A worked example: redesigning a small binder against a CutA protein

The target is the divalent-cation tolerance protein CutA from an unclassified Polynucleobacter, and the chain used here may be only one domain of it. CutA proteins are small, widespread, and named for a link to copper tolerance in bacteria.

Target sequence: MSKICLLITTFPSAEEAQVFGKLVVGNHLAACIQIQAPCTSIYQWEGVLETTQEYPVHIKTASSNKEALKKFIREHHSYEVPEIVCIDVDDVDTTYAEWVVNQTNKENKK

The site combines several surfaces. Its helices supply Glu15, Glu16, Val19, Lys22, Leu23, Gly26 and Asn27, followed by Arg74, Glu75 and His76. Its strands supply Thr10, Tyr43, Trp45, Glu50 and Glu54, and its loops Pro12 and the stretch from His77 to Val81. Greasy, aromatic and charged side chains therefore lie close together.

The binder is a minibinder of 84 residues. The structures and the outcomes alike were computed, by a model that judges predicted interfaces; nothing was measured, and whether any of these designs really binds is unknown.

Starting binder sequence: QRRRFKSPAARILHLLKLKLELAIQETIEAKRAGGSGSKFKKAVKKAKKILKLLAKAAKKEGADDDLFYFIRKAAYYIYYDFLN

Backbone model:
């Protein structure tokens, strides 16, 4: 019941990732956002092979917040088709999972 | 991944909008935590600064109606409804 998930997305700059992360955590949509070191992304877009630098972010939230978080990402992201990947967490330390849920399911916090 | 905002100016407006949303969130939290304290006053000052930067950039770059509507709502919150 009190399950958590890991959501992965990317940003074009560390600054945008930081501002986004503060919004997400401050709105209780996630307990934690971990901004990674930059990576090189290679992909095809409209027939063009692209090579770009991106900042992956790992977001821990309660599974009950999954859809709200996806919606928030879609609405606030600078990419047309942002990476939004959710991994359900099968095994997690109980105390950590409780902390994540407590940070994200608080009523009346804004 | 293909950016939603095609020009450097549009990307700057998007980032400033995001920063203003964060600054407004911080003022709300500071007000709830202590009302008229120095933390709240500092947060309001930051939000006003970002609002001015966004409004100036939006006027210069010819922003769309949705962004101007957001700016007007943000000004209302900062000066008249939430913060004053």
């Amino acid at each position: 019941m009190s399950k958590i998930c890991l959501l992965i997305t990317t940003f074009p700059s560390a600054e945008e990732a930081q501002v986004f992360g503060k919004l997400v955590v401050g709105n209780h949509l996630a307990a934690c956002i971990q901004i990674q070191a930059p990576c090189t992304s290679i992909y095809q877009w409209e027939g063009v092979l692209e090579t770009t630098q991106e900042y992956p972010v790992h977001i821990k939230t309660a599974s009950s917040n999954k859809e709200a978080l996806k919606k928030f990402i879609r609405e606030h992201h600078s990419y047309e088709v942002p990476e939004i990947v959710c991994i359900d967490v099968d095994d997690v330390d109980t105390t950590y999972a409780e902390w994540v849920v407590n940070q994200t399911n608080k009523e009346n916090k804004k | 991944q293909r950016r939603r905002f095609k020009s450097p100016a549009a990307r700057i407006l998007h980032l400033l909008k995001l920063k203003l949303e964060l600054a407004i969130q911080e003022t709300i939290e500071a007000k709830r935590a202590g009302g008229s304290g120095s933390k709240f006053k500092k947060a309001v000052k930051k939000a006003k600064k970002i609002l001015k930067l966004l409004a100036k950039a939006a006027k210069k770059e010819g922003a769309d109606d949705d962004l101007f509507y957001f700016i007007r709502k943000a000004a209302y919150y900062i000066y008249y409804d939430f913060l004053n």

Two parts of the binder met the target: the loop at its start, residues 1 to 5, and one face of its first helix, from His14 to Gln25. At each step, mutations were made to the best design so far, called the reference.

The first step changed Leu22 to Lys. Leu22, on helix 1, packed against the target's Val19, Lys22 and Leu23. Predicted affinity fell by a large margin, and the starting design remained the reference. The new lysine could not be placed reliably against the target, so its contacts are uncertain. A likely reason is that a charged side chain replaced a greasy one beside Val19 and Leu23.

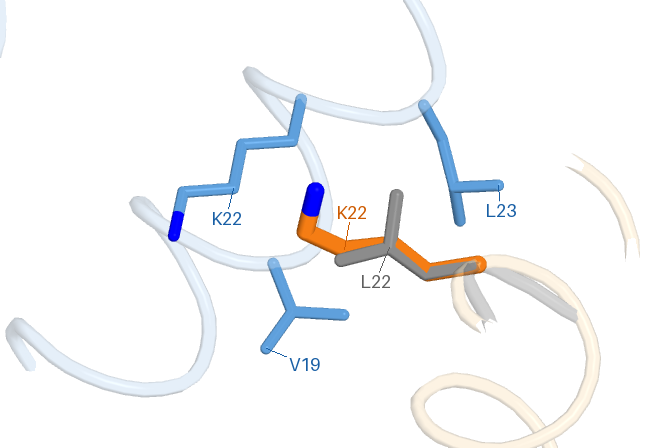
Leu22 to Lys near target residues Val19, Lys22 and Leu23, with the old side chain in gray, the new one in orange and the target in blue; the variant is laid onto the earlier design's pose. Throughout, dashed lines are the polar contacts of just the one model drawn; some don't hold up in repeat predictions, and the text doesn't count them.

The next step changed Gln25 to Leu, one helical turn further along. Gln25 packed on the target's Leu23 and Gly26, and its side chain hydrogen-bonded to Asn27 and to the backbone of Lys22. The modelled interface improved, and the Leu25 design became the reference. Leu25 kept the packing on Leu23 and Gly26 but lost both hydrogen bonds. Greasy contact probably suits this spot better than polar contact.

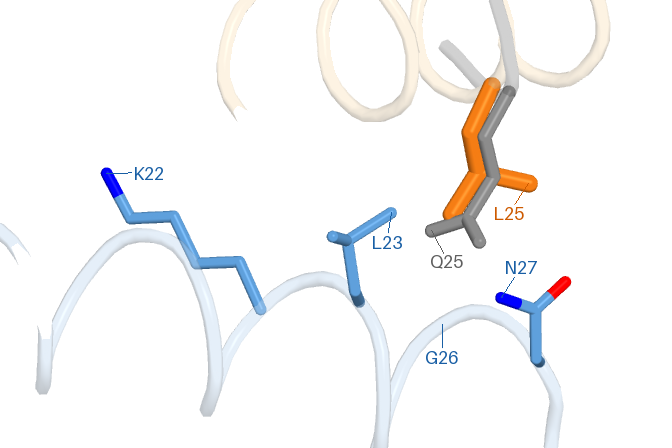
Gln25 to Leu, with target residues Lys22, Leu23, Gly26 and Asn27.

Two mutations came together in the third step: Gln1 to Gly in the loop and Glu21 to Arg on helix 1. Gln1 made a backbone hydrogen bond to the target's Tyr43 and packed on Tyr79, while Glu21 packed on Leu23. The pair outperformed the reference in silico and replaced it. Gly1 now made its backbone hydrogen bond to Trp45, and Arg21 touched both Leu23 and His76. The longer arginine may explain the added contact, but the gain cannot be divided between the two mutations.

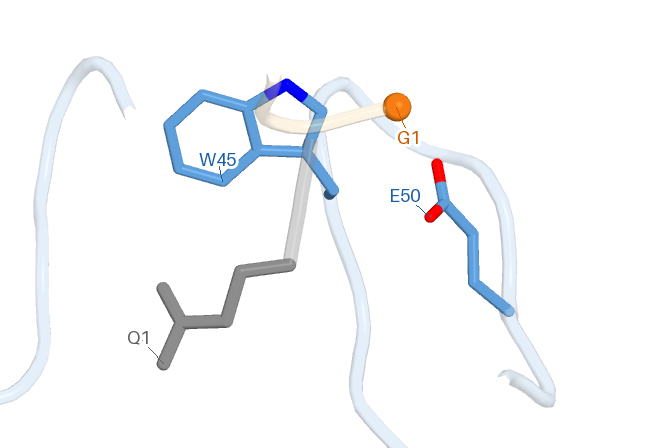
Gln1 to Gly near target residues Trp45 and Glu50, with the old binder laid onto the new pose.

Next came Arg2 to Pro with Glu29 to Gln. In the reference, Arg2 hydrogen-bonded to the target's Tyr43, packed on Tyr43, Trp45 and Tyr79, formed a salt bridge with Glu54, and shared a backbone-to-backbone hydrogen bond with Glu80. Glu29 only grazed Gly26. Predicted binding was essentially unchanged, so the reference stood. Pro2 still packed on Tyr43 and Trp45 and kept the backbone bond to Glu80. Gln29 hydrogen-bonded to the backbone of Gly26, and the backbone of Gly1 exchanged its bond to Trp45 for bonds to Tyr43, Glu54 and Tyr79. These gains may have offset the lost salt bridge.

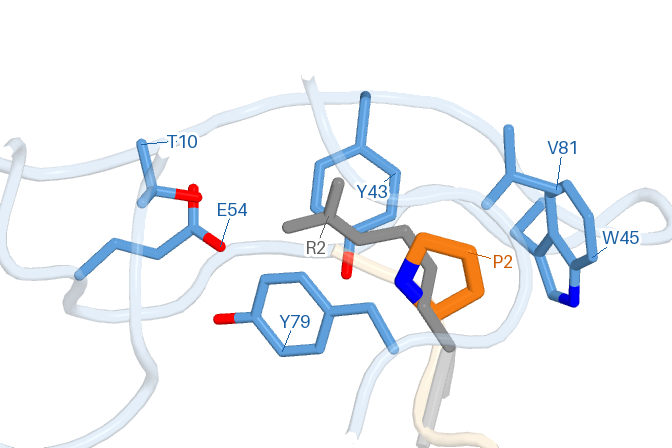
Arg2 to Pro, from the step that also changed Glu29, with target residues Thr10, Tyr43, Trp45, Glu54, Tyr79 and Val81.

Arg2 to Pro was then paired with Tyr69 to Asp. Arg2 had the contacts just described; Tyr69, on helix 3, had no steady contact with the target. Again the prediction barely moved, and the reference was kept. Pro2 and Gly1 made the same contacts as in the previous step, and Asp69 touched nothing steadily, which fits a position away from the interface.

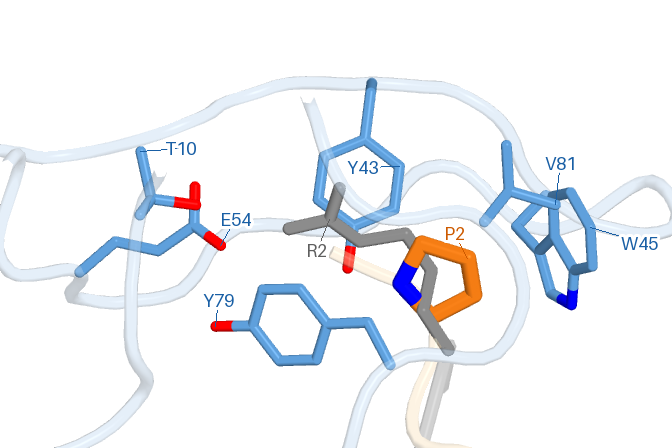
Arg2 to Pro, from the step that also changed Tyr69, with target residues Thr10, Tyr43, Trp45, Glu54, Tyr79 and Val81.

The following step returned Arg21 to Glu and changed Lys59 to Val. Arg21 packed on the target's Leu23 and His76; Lys59, on helix 2, had no steady contact. The double mutant was predicted to impair binding, and the reference was retained. Glu21 still packed on Leu23 and hydrogen-bonded to His76, but the whole pose shifted: Phe5 gained Pro12 and Tyr79, His14 packed on His76, Gly1 lost its bond to Trp45, and Arg2 lost Glu54 and Tyr79. The contacts do not clearly explain the decline.

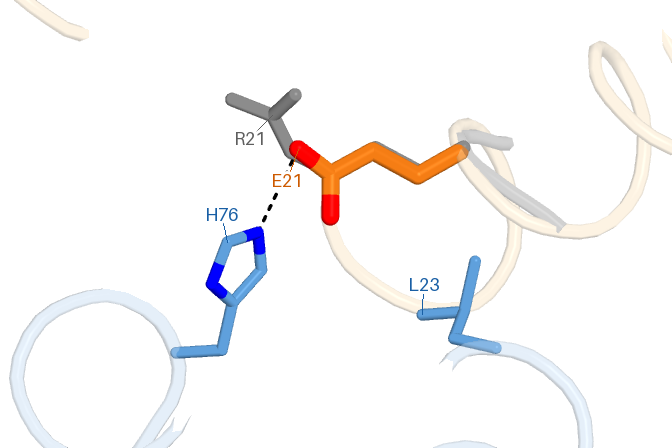
Arg21 to Glu, with target residues Leu23 and His76.

Arg2 to Pro was next tried alone, giving up the arginine's hydrogen bond to Tyr43, its salt bridge with Glu54 and its packing on Tyr79. In silico the variant was level with the reference, which stayed in place. Pro2 kept Tyr43, Trp45 and the backbone bond to Glu80, while Gly1's backbone again bonded to Tyr43, Glu54 and Tyr79 instead of Trp45. Here the arginine side chain seems replaceable.

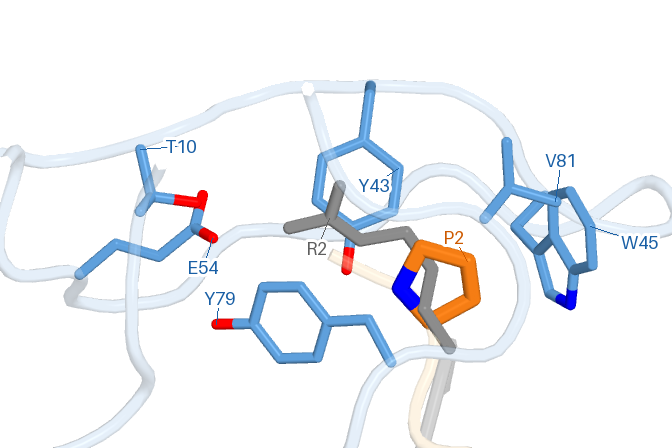
Arg2 to Pro as a single mutation, with target residues Thr10, Tyr43, Trp45, Glu54, Tyr79 and Val81.

Two helix 1 leucines changed in the next step: Leu15 to Pro and Leu18 to Ala. Leu15 packed on the target's Glu15 and Glu16, and Leu18 on His76. The modelled interface deteriorated severely, and the reference did not change. Pro15 had no steady contact, Ala18 moved onto Glu15 and Glu16, and the pose shifted. Proline tends to disrupt helices and alanine is smaller than leucine; either could have contributed.

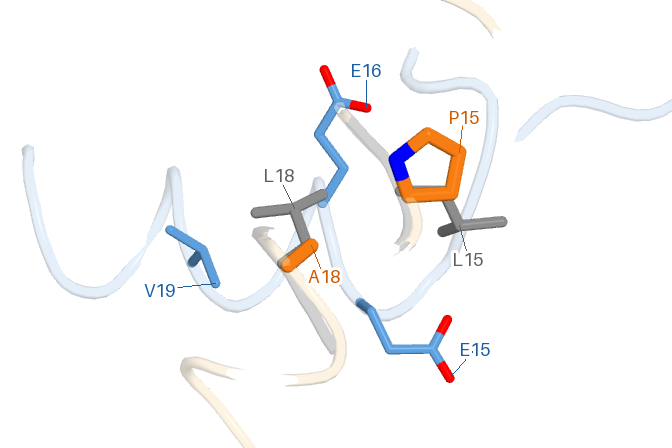
Leu15 to Pro and Leu18 to Ala near target residues Glu15, Glu16 and Val19, with the old binder laid onto the new pose.

Arg3 to Tyr was then combined with Leu22 to Asp. Arg3 packed on the target's Pro12 and Tyr79; Leu22 packed on Val19, Lys22 and Leu23. The variant underperformed badly in silico, leaving the reference as it was. Tyr3 packed on Pro12 and Ser78, and Asp22 kept Lys22 and Leu23 but lost Val19. A charged residue in a greasy contact is a plausible cause, though Tyr3 may share the blame.

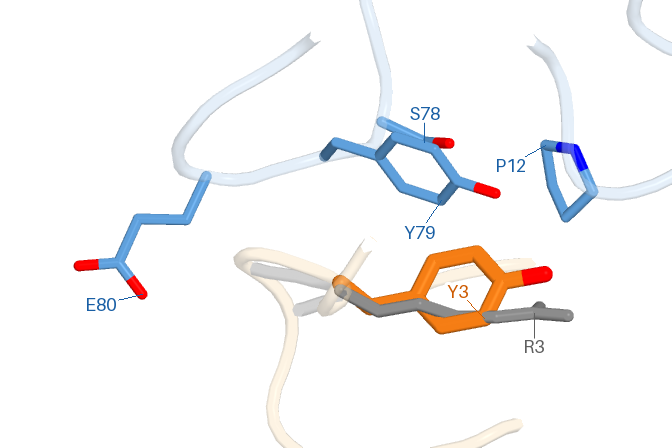
Arg3 to Tyr, with target residues Pro12, Ser78, Tyr79 and Glu80.

The next pair was Arg4 to His and Arg21 to Ser. Arg4's side chain hydrogen-bonded to the backbone of the target's His77 and packed on Tyr79 and Glu80, and its backbone paired with that of Ser78. Arg21 packed on Leu23 and His76. Predicted affinity dropped sharply, and the reference held. His4 turned to Trp45, packing on it and hydrogen-bonding to it, while Ser21 kept only Leu23. Both new side chains are shorter than arginine, which may account for some lost contacts, but the two effects cannot be separated.

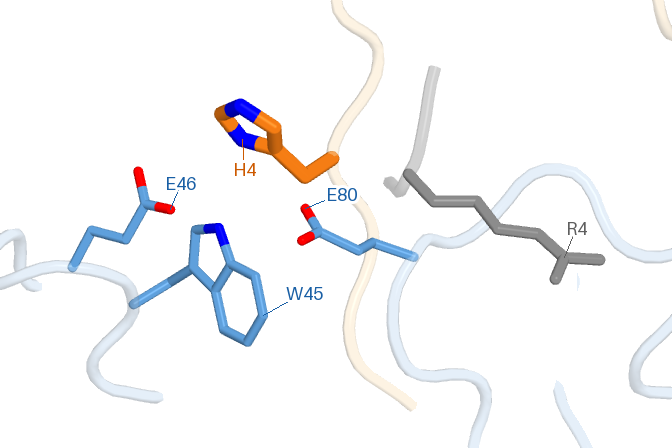
Arg4 to His near target residues Trp45, Glu46 and Glu80, with the old binder laid onto the new pose.

Leu22 was changed again, this time to His and on its own, at the contact with the target's Val19, Lys22 and Leu23. Predicted binding was greatly reduced, so the reference carried on. His22 still packed on Lys22 and Leu23 but lost Val19, and Gly1 lost its bond to Trp45. Histidine is more polar than leucine, which probably suits this greasy contact poorly.

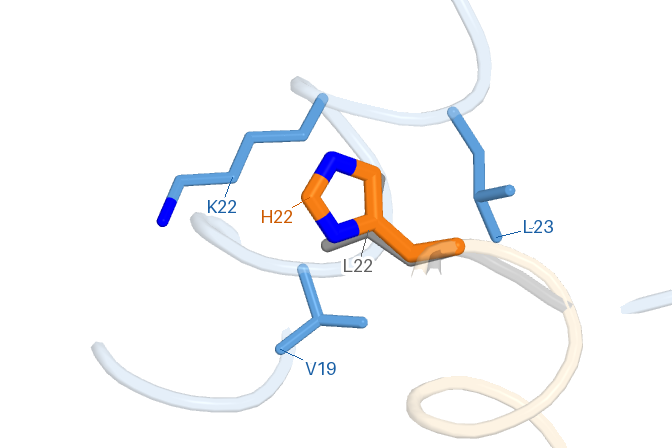
Leu22 to His, with target residues Val19, Lys22 and Leu23.

Arg21 to Leu and Leu22 to Lys were made together. Arg21 packed on the target's Leu23 and His76, and Leu22 on Val19, Lys22 and Leu23. The prediction was far poorer than for the reference, which remained. Neither new side chain could be placed reliably. Lys22 alone had already been strongly unfavorable in the starting design, so this result says little about Leu21.

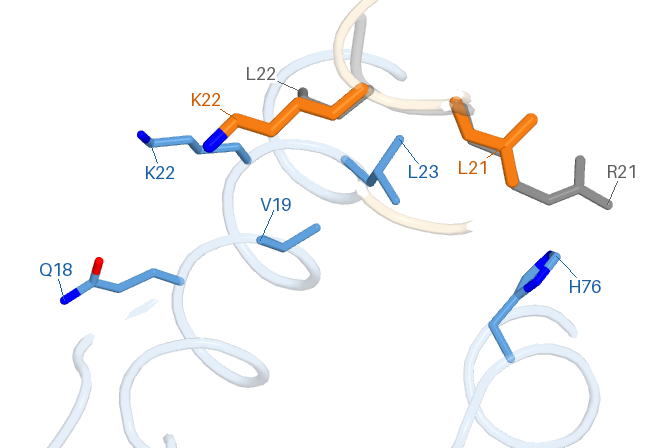
Arg21 to Leu and Leu22 to Lys near target residues Gln18, Val19, Lys22, Leu23 and His76, with the variant laid onto the earlier design's pose.

Arg32 to Glu followed, near the end of helix 1, where the arginine had no steady target contact. Predicted affinity stayed about the same, and the reference was not replaced. Glu32 made no steady contact either, so even a reversal of charge seems to matter little here.

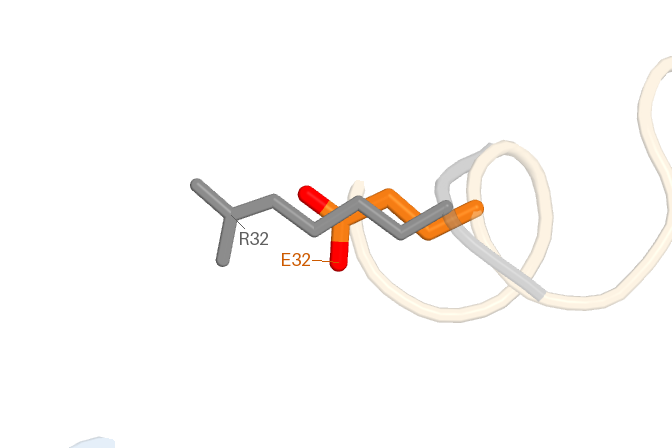
Arg32 to Glu, where no target residue is close enough to be drawn.

The next step changed Phe5 to Leu. Phe5 packed on the target's Ser78. Predicted binding was reduced, and the reference was kept. Leu5 made no steady contact; Arg2 lost its backbone bond to Glu80 and Arg3 its packing on Pro12, although Arg21 gained a hydrogen bond to His76. Leucine is smaller and lacks the aromatic ring, which may be why it failed to replace phenylalanine.

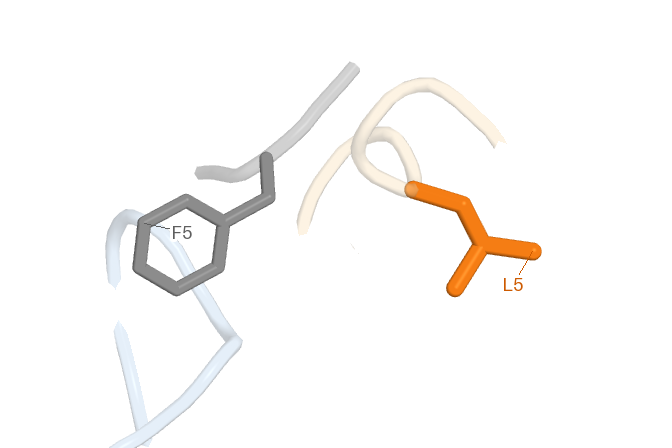
Phe5 to Leu with the old binder laid onto the new pose, where no target residue is close enough to be drawn.

Arg3 to Ser was paired with Leu25 to Phe. Arg3 packed on the target's Pro12 and Tyr79, and Leu25 on Gly26. The pair was predicted to impair binding strongly, and the reference survived. Ser3 only skimmed Ser78, Tyr79 and Glu80, while Phe25 packed on Gly26 and Asn27. Serine's small size may explain the weaker loop contact, but the fault could lie with either mutation.

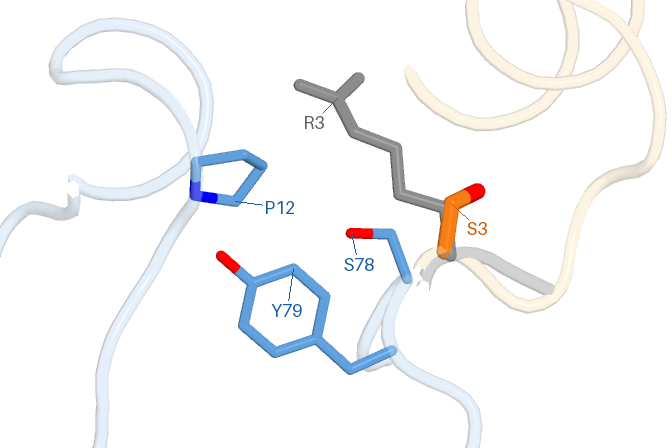
Arg3 to Ser, with target residues Pro12, Ser78 and Tyr79.

Lys19 to Leu was combined with Glu29 to Leu. Lys19 packed on the target's Glu15 and Val19 and formed a salt bridge with Glu15; Glu29 merely brushed Gly26. The modelled interface became much worse, and the reference was unchanged. Leu19 scarcely met Val19, and Leu29 had no steady contact. Losing the opposite-charge pairing with Glu15 is a likely cause, though Leu29 was not tested separately.

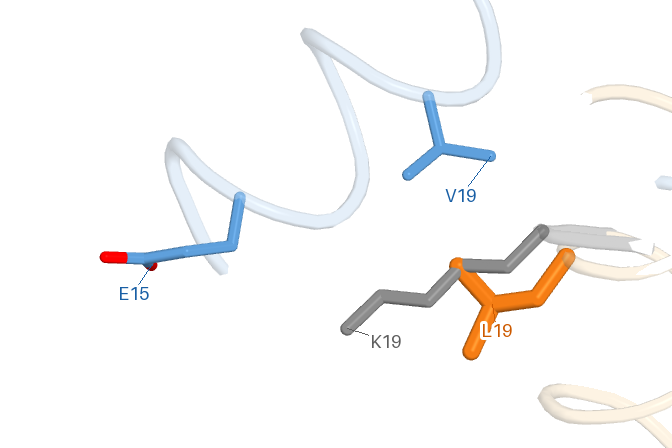
Lys19 to Leu, with target residues Glu15 and Val19.

The best design overall was therefore the one reached in the third step, carrying Gln1 to Gly, Glu21 to Arg and Gln25 to Leu. Its predicted binding was far better than that of the starting design.

Final binder sequence: GRRRFKSPAARILHLLKLKLRLAILETIEAKRAGGSGSKFKKAVKKAKKILKLLAKAAKKEGADDDLFYFIRKAAYYIYYDFLN

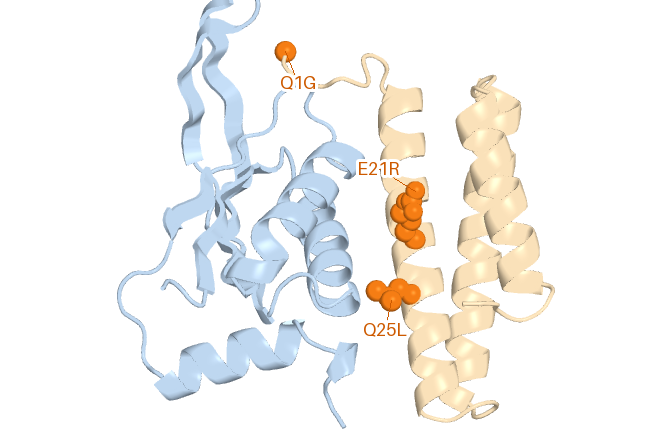
The whole final complex, with the target in pale blue, the binder in pale orange and the side chains that differ from the start as orange spheres.

What the predictions favor at this site is a greasy center with charged and loop contacts around it. Position 22 is the clearest case: leucine suits the target's Val19 and Leu23, and lysine and histidine were each strongly unfavorable alone, as was aspartate in a pair. Position 25 favors leucine over glutamine beside Leu23 and Gly26; phenylalanine there remains unresolved. Position 19 favors a positive charge facing Glu15, and position 21 appears to favor arginine near Leu23 and His76, though each was tested only in pairs. Leucines at 15 and 18 are best kept, and proline within this helix is best avoided, with the same caution.

In the loop, phenylalanine at position 5 is favored over leucine. Arginines at 3 and 4 look worth keeping near Tyr79, but their replacements were never tested alone. Position 2 accepts arginine or proline, so its salt bridge with Glu54 appears dispensable. Glycine at position 1 came with a gain shared with Arg21. Position 32, away from the target, offers freedom but little predicted benefit.